Scientist: The target is a DUF6916 domain-containing protein from Pseudoalteromonas, possibly just one domain of it. Its sequence is: MEKFNYDNLLGIVGSKAKVSAEQGGTELTIDAVERTSLHGNQWDAFCVVMKGSEDCPLMQGTYTLKHDAFDSVELLISPNSSTEYEIHVSRKIAN

The binder is an antibody Fv, numbered sequentially along each chain, and it starts as: VH: QVQLVQSGAEVKKPGSSVKVSCKAFGGSISDFAISWVRQAPGQGLEWMGRIIPARGTTNYAQKFQGRVTLIADKSTNTAYMELSSLRSEDTAVYYCAGLRTRQPLRIIYIWGQGTMVTVSS VL: DIQMTQSPSSLSASVGDRVTITCRASQGIEFSLAWYQQKPEKAPKSLIYAADFLLSGVPSRFSGSGSGTDFTLTISSLQPEDFATYYCQQYDDFPRTFGGGTKVEIK

This is the structural model for those sequences.
Amino acid sequence: MEKFNYDNLLGIVGSKAKVSAEQGGTELTIDAVERTSLHGNQWDAFCVVMKGSEDCPLMQGTYTLKHDAFDSVELLISPNSSTEYEIHVSRKIAN
Amino acid sequence: QVQLVQSGAEVKKPGSSVKVSCKAFGGSISDFAISWVRQAPGQGLEWMGRIIPARGTTNYAQKFQGRVTLIADKSTNTAYMELSSLRSEDTAVYYCAGLRTRQPLRIIYIWGQGTMVTVSS
Amino acid sequence: DIQMTQSPSSLSASVGDRVTITCRASQGIEFSLAWYQQKPEKAPKSLIYAADFLLSGVPSRFSGSGSGTDFTLTISSLQPEDFATYYCQQYDDFPRTFGGGTKVEIK
């Protein structure tokens, strides 16, 4: 059962997730969860917008995210700025 | 290794200003978020504010708003804290602390050695 | 401002003891909490951030736990070099605020 999904994430907008890599971690706030244009009958697609501290900007990379609502997932995080990040998810819908 | 080295102790009169320097060695000051924290004799730590040298953006504790100015000079690799209208209760050790992220996500958090500022008439 | 309350304000313990220091925030800060060690006449040293992440070079006998408002720093087996004052700090909101400190004395 995939817990990192649109509805679960909507339920926790405003809360923080732990974000880690091999040698350390930080935190990002879930700021928004939005359907993307790919979303439809064939794709379950969404984008998570996350906010971070100006003090600790992240570079693009694959990170482990943790939160009680989805436990642990590895995801590519792409910075829009020193404080804003996007995670894009697209899952093919089985027929 | 990156180090933060602060200027020497100062003795000041009430009403004057002080400017404490925090110079980075072994790395660029622009890679850090620089916080300033003070500690009065026998007391705990008190956060004053923070500057992001790369962007020049600051945040000040309300208690110090209007009296503290944080500055970063990239050409000399040095951050400064200026505190004006000094009073005796400003007698403290002033620390700079630098936070940066290295790749992969690795937090480096280092402190300067501290600068004693004594305010007495 | 978010107030941080540490307890105890001081304690004495023997080498090898398990030491626990607590920190309470006046409002929820999730896990945006750091711990610092300060020895007499020295600058503070950062130990832990995000409630439970140890910084590089910090001995594994140090650990942090907690979330929300209640946090704990634990030293699993106290060593002579652990004589120091320990501070918690929240960084959930501005201004950043410290706890009042806990002085750990070795018997």

What does the site look like?

Colleague: Its strands present the basic target residues K16 and K18, the acidic E27, and a patch around G24, G25, T26 and Y63. A target loop adds the acidic E54 and D55, followed by the less polar C56 through M59. Every structure and binding effect we discuss is computed rather than measured. We compare each design with the best so far, the incumbent.

Scientist: Is predicted binding enhanced by VH R55Y?

Colleague: No, it is greatly diminished, and the starting design stays. In CDR-H2, VH R55 forms a salt bridge with target E54 and hydrogen-bonds to its backbone. The tyrosine design has no reliable pose, so losing the positive charge beside an acidic loop is only a likely explanation.

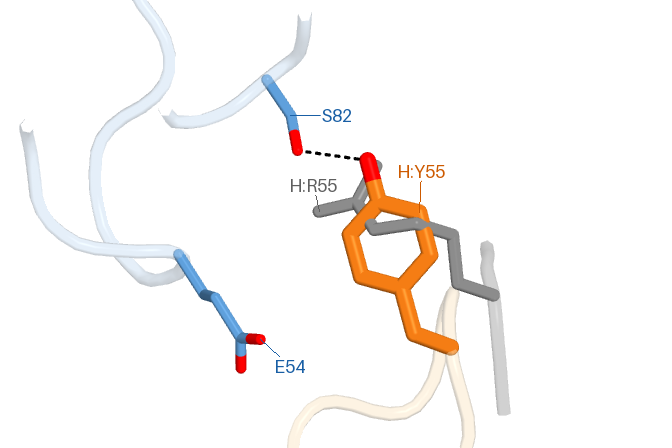
VH R55Y is shown with the old side chain in gray, the new one in orange, and target E54 and S82 in blue. Here and below, any dashes link polar atoms that lie close in one sampled model; the description keeps to bonds found in a majority of the models.

Scientist: How does VH R55F with VH L105I fare against the incumbent?

Colleague: It is predicted to fare far worse. The arginine is again removed, and CDR-H3 loses a leucine that rests against target G24 through T26, L58 and Y63. The complex cannot be placed with confidence, and the isoleucine's share of the loss is unknown.

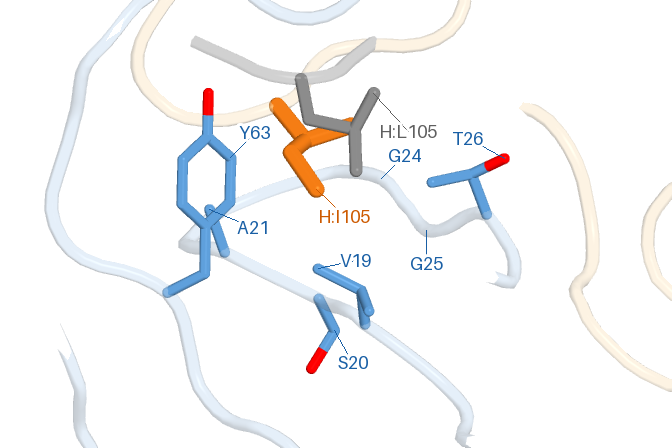
VH L105I is shown with target V19 through A21, G24 through T26, and Y63.

Scientist: Is VL F31W favourable or unfavourable for binding?

Colleague: Unfavourable, by prediction. VL F31, in CDR-L1, lies across target K16, A17, K18 and E27. Tryptophan's larger ring may not fit that surface, though there is no trustworthy pose to confirm it.

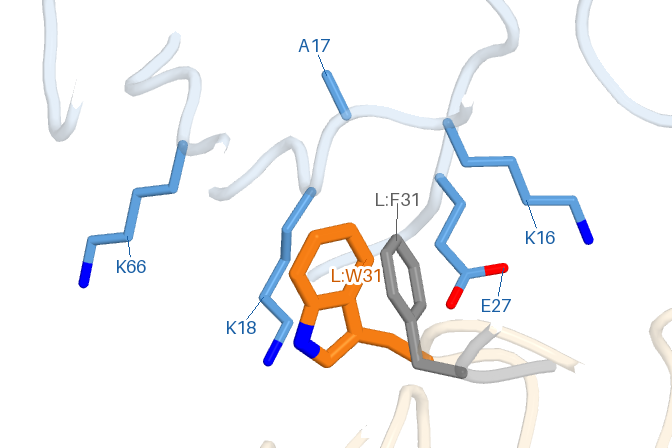
VL F31W is shown with target K16, A17, K18 and E27.

Scientist: Does VH R106I enhance binding?

Colleague: No, predicted binding is essentially unaltered, so the arginine stays. Either side chain at this CDR-H3 position only grazes target Q23, which may explain the tolerance. Elsewhere, VH L99 meets target D55 and VL Y49 meets target T26, while VL Y91 leaves target E27.

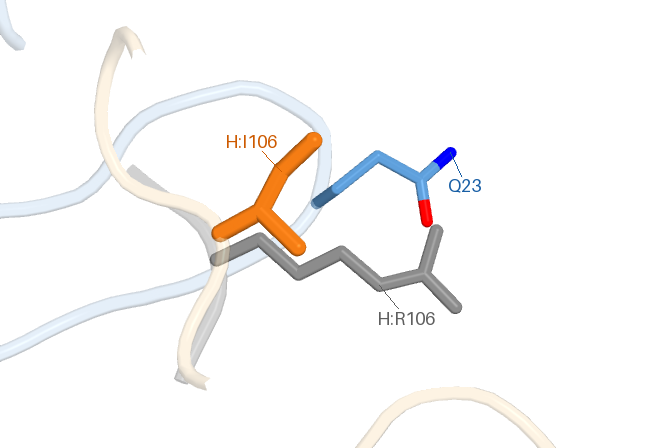
VH R106I is shown with target Q23.

Scientist: How does VL E30Q fare?

Colleague: It fares better in the predictions and becomes the incumbent. Both residues at this CDR-L1 position sit against target S15 and K16 and hydrogen-bond to the K16 backbone, so the contacts do not explain the gain. Possibly a neutral amide is easier to shield from water than a carboxylate.

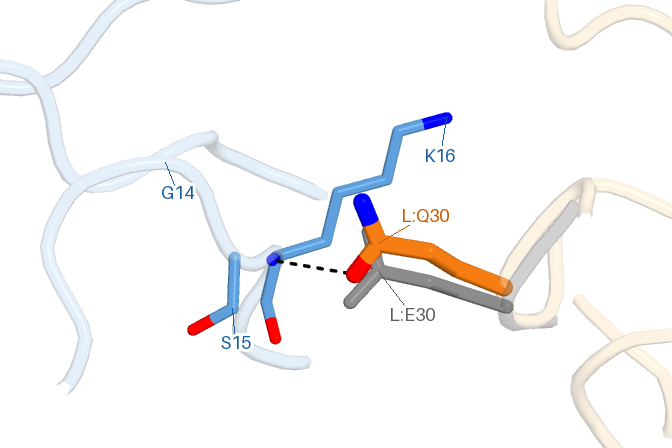
VL E30Q is shown with target G14, S15 and K16.

Scientist: Would you call VH T101N favourable or unfavourable?

Colleague: Favourable as modelled, and it is carried forward with VL Q30. The CDR-H3 threonine leans on target C56, whereas asparagine hydrogen-bonds to the backbone of target P57. VH Q103 also gains a hydrogen bond to the target M59 backbone, and VH L105 reaches target A21. The amide may seat the whole loop better.

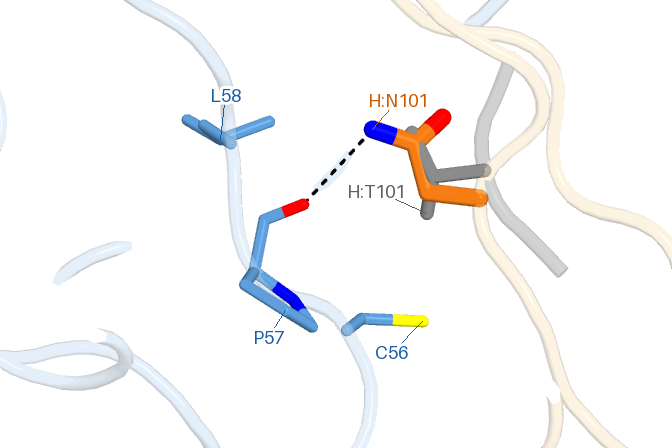
VH T101N is shown with target C56, P57 and L58.

Scientist: Is binding enhanced by VH N101T together with VL F31Y?

Colleague: No, it is predicted to be much diminished. Threonine returns to target C56, and the hydrogen bonds to target P57 and M59 disappear. Tyrosine keeps only target K18 from the phenylalanine's footprint, perhaps because its hydroxyl shifts the ring. The reversal probably costs something, but the tyrosine's effect is not isolated.

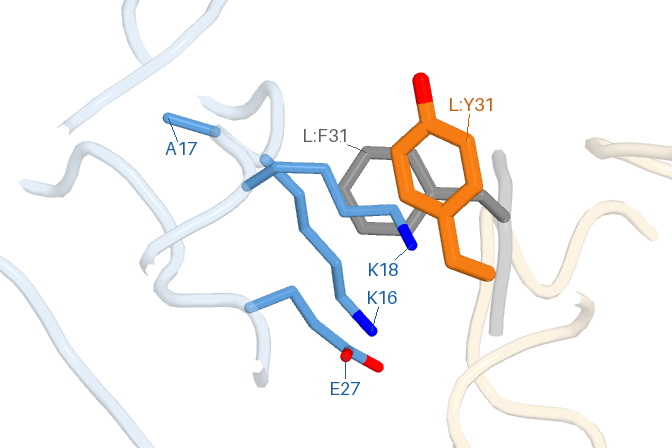
VL F31Y is shown with target K16, A17, K18 and E27.

Scientist: How does VH R106Y compare with the incumbent?

Colleague: It is expected to fare far worse. Tyrosine makes fuller contact with target Q23 than arginine does, but VH Q103 loses its hydrogen bond to target M59 and VH L105 leaves target A21. Since isoleucine is tolerated here in an earlier design, the ring's bulk is a likelier cause than the lost charge.

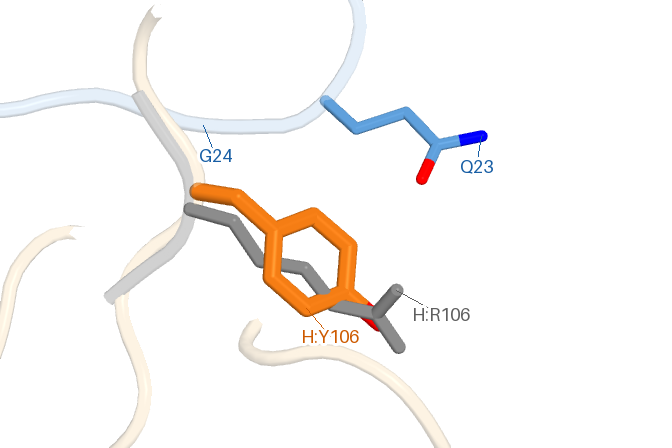
VH R106Y is shown with target Q23 and G24.

Scientist: Is VH R100Y favourable or unfavourable?

Colleague: Neither; it looks neutral in the predictions and is not kept. This CDR-H3 arginine only brushes target C56, and tyrosine finds no consistent partner. The side chain seems to contribute little to the interface.

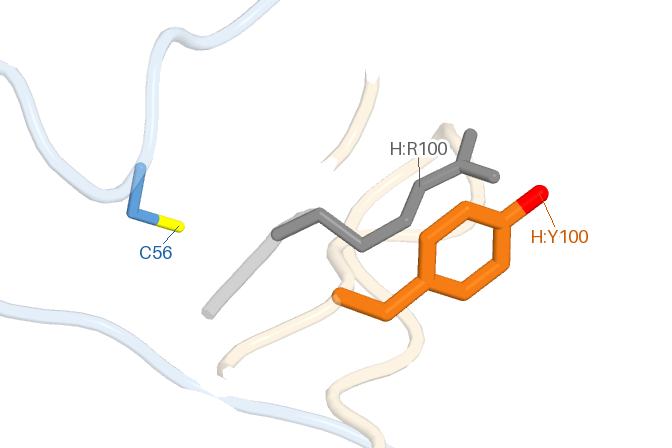
VH R100Y is shown with target C56.

Scientist: Is binding enhanced by VH I107L?

Colleague: No, computed binding is essentially unaltered, and the incumbent stands. The CDR-H3 isoleucine skims target G25 and C56, while leucine settles against C56. Moving the branch of this hydrophobic side chain firms up a contact without an evident benefit.

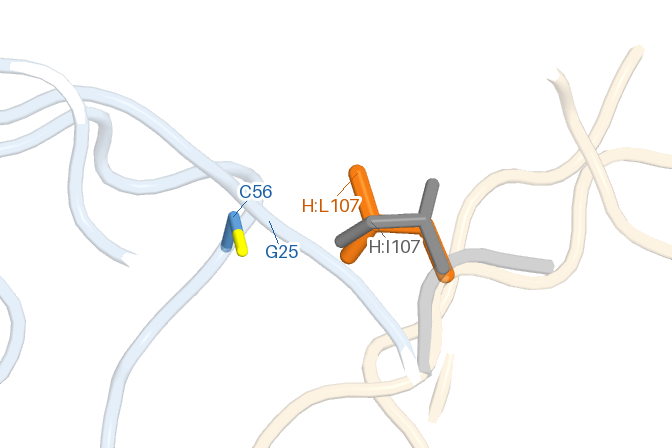
VH I107L is shown with target G25 and C56.

Scientist: How does VH L105M fare?

Colleague: It is predicted to fare worse. Methionine keeps the backbone-to-backbone hydrogen bond with target G24 and much of leucine's packing, but trades target V19 and S20 for L58. VL Y49 also loses its packing and hydrogen bond at target G25. Leucine's compact, branched shape may suit this patch better than a flexible chain.

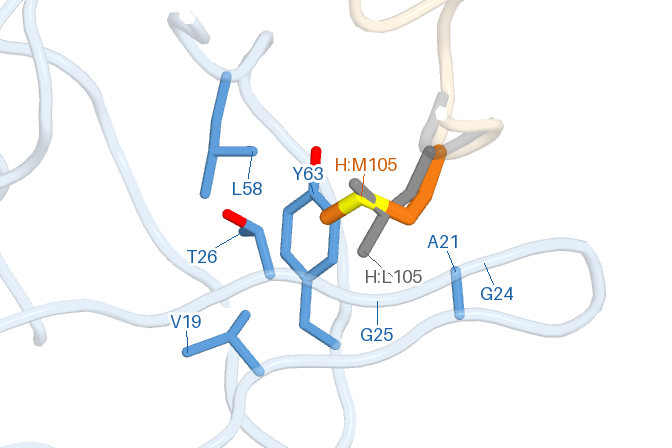
VH L105M is shown with target V19, A21, G24 through T26, L58 and Y63.

Scientist: Tell me whether VH N101S is favourable or unfavourable.

Colleague: Unfavourable, as computed. Serine scarcely reaches target C56 and P57, and asparagine's hydrogen bond to the P57 backbone is gone. So are the VH Q103 bond to target M59, the VH L105 contact with target A21, and the VH R50 salt bridge to target E54. Like threonine, serine is polar but probably too short.

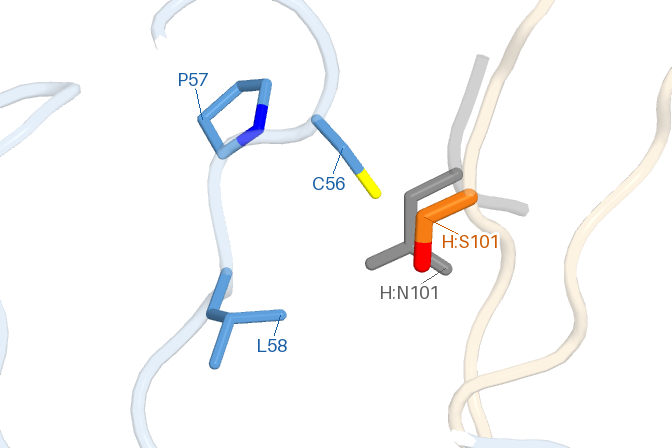
VH N101S is shown with target C56, P57 and L58.

Scientist: Does VH R55M combined with VL S32N enhance binding?

Colleague: No, predicted binding is sharply diminished. Methionine cannot reproduce arginine's salt bridge to target E54, and asparagine replaces a small CDR-L1 serine that hydrogen-bonds to target K16 and E27. No dependable pose emerges, and either edit or both could be responsible.

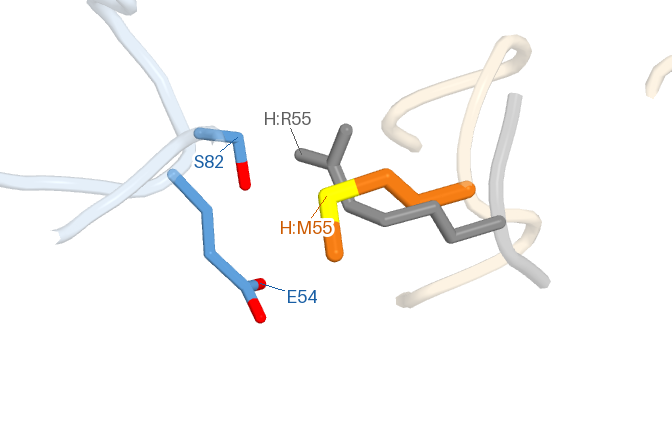
VH R55M is shown with target E54 and S82.

Scientist: How does VH L99G fare against the incumbent?

Colleague: Far worse, according to the predictions. VH L99 lies against target C56 at the base of CDR-H3. Glycine removes that side chain and frees the backbone, which could unsettle the loop, although the new arrangement is too uncertain to interpret.

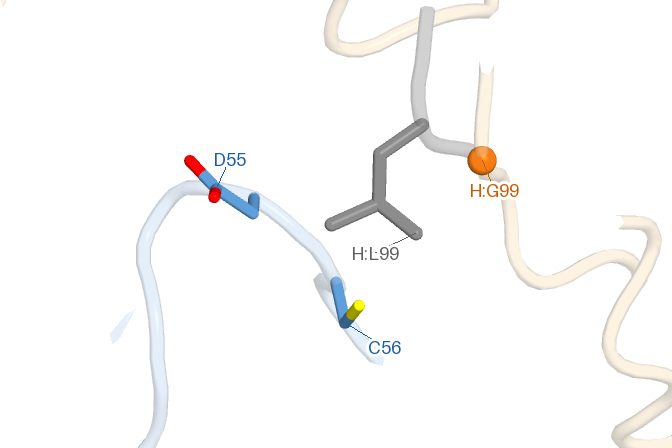
VH L99G is shown with target D55 and C56.

Scientist: Is VH P104I favourable or unfavourable?

Colleague: Strongly unfavourable as modelled. The CDR-H3 proline has only glancing contact with target L58 and Y63, and isoleucine packs against target A21 and Y63. However, VH Q103 loses its hold on target M59, and VL F53 leaves target K18. Proline's value may lie in shaping the loop for its neighbours.

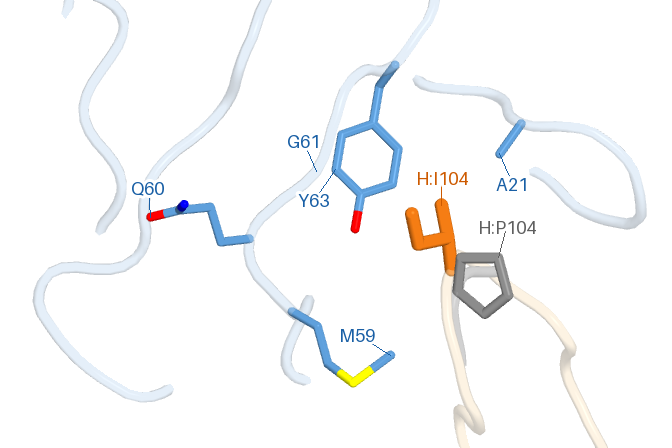
VH P104I is shown with target A21, M59 and Y63.

Scientist: Is binding enhanced by VL D92Y?

Colleague: No, it is expected to be diminished. In CDR-L3, VL D92 forms a salt bridge with target K16. Tyrosine still lies against that lysine, but packing apparently does not make up for the lost charge pair.

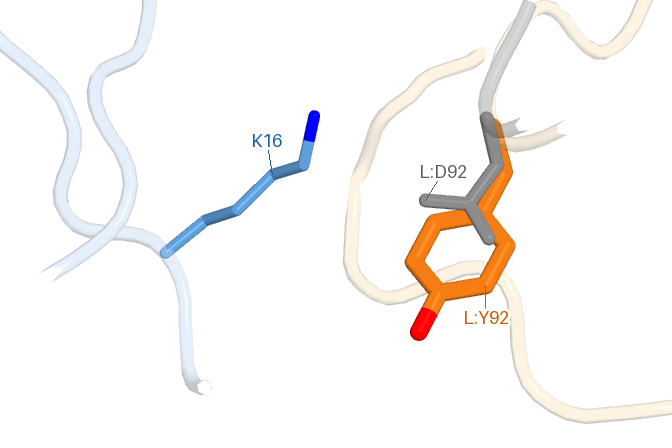
VL D92Y is shown with target K16.

Scientist: How does the design with VH R50K and VL A50L fare?

Colleague: It is predicted to fare better, and both edits enter the incumbent. In CDR-H2, arginine bridges target E54 and D55, whereas lysine pairs with D55 alone and packs against it. In CDR-L2, leucine keeps alanine's backbone hydrogen bond to target K18 and adds packing on target G25 and T26, where glycine plausibly leaves room for a larger neighbour.

Elsewhere, VH L99 replaces VH I52 against target D55, VH P104 meets target M59, VL F53 trades target K18 for G24, and VH L105 leaves target V19. Neither edit can take the credit alone.

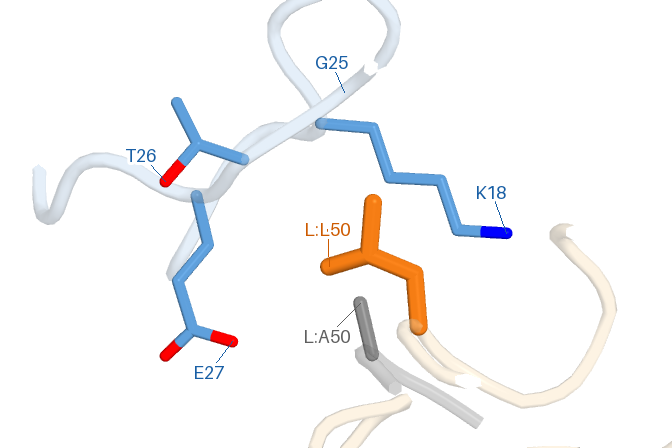
VL A50L is shown with target K18, G25, T26 and E27.

Scientist: Is VH I52V with VL F31E favourable or unfavourable?

Colleague: Very unfavourable, by prediction. The CDR-H2 valine touches target E54 as isoleucine does. Glutamate, however, gives up phenylalanine's broad packing and puts a negative charge near target E27. The hydrogen bonds from VL S32 to target K16 and from VL L50 to target K18 also go, despite some new packing nearby. Repulsion is a plausible cause, though the edits are not separated.

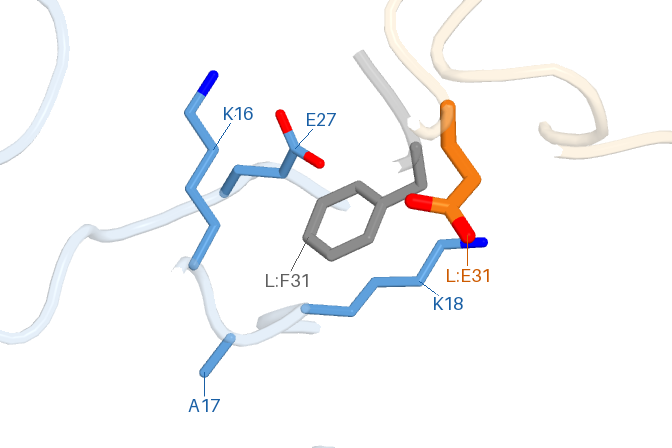
VL F31E is shown with target K16, A17, K18 and E27.

Scientist: Which design is best overall?

Colleague: The one carrying VH R50K, VH T101N, VL E30Q and VL A50L. Its predicted binding is far better than the starting design's, and its interface is modelled with confidence. Its sequence is: VH: QVQLVQSGAEVKKPGSSVKVSCKAFGGSISDFAISWVRQAPGQGLEWMGKIIPARGTTNYAQKFQGRVTLIADKSTNTAYMELSSLRSEDTAVYYCAGLRNRQPLRIIYIWGQGTMVTVSS VL: DIQMTQSPSSLSASVGDRVTITCRASQGIQFSLAWYQQKPEKAPKSLIYLADFLLSGVPSRFSGSGSGTDFTLTISSLQPEDFATYYCQQYDDFPRTFGGGTKVEIK

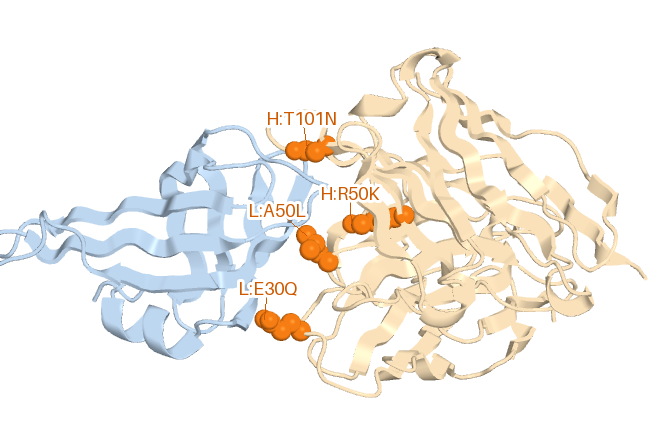
The whole final complex is shown with the target in pale blue, the binder in pale orange, and the side chains that differ from the start as orange spheres.

Scientist: What does this target want from a binder?

Colleague: The predictions favour complementary charges: VH K50 against target D55, VL D92 against target K16, and VL D52 against target K18. They also favour keeping VH R55, since every design replacing it falls far behind, although its earlier salt bridge to target E54 is not among the final contacts.

In CDR-H3, they favour amides that reach the target backbone, with VH N101 at target P57 and VH Q103 at target P57 and M59. Hydrophobic packing comes from VH L99 on the acidic loop and VH L105 around target G24 and Y63, with VH P104 probably holding the loop's shape. On the target's strands, they favour a neutral VL Q30 and phenylalanine at VL 31, alongside the hydrogen bonds of VL S32. The larger VL L50 is supported only in combination with VH K50.

They argue against short hydroxyl side chains at VH 101, glycine at VH 99, isoleucine at VH 104, methionine at VH 105, and tyrosine at VH 106 or VL 92. At VL 31, they disfavour a larger ring and probably an acid. VH 100 and VH 107 look more tolerant. Added packing is not enough by itself, especially when an existing hydrogen bond or salt bridge is lost with it.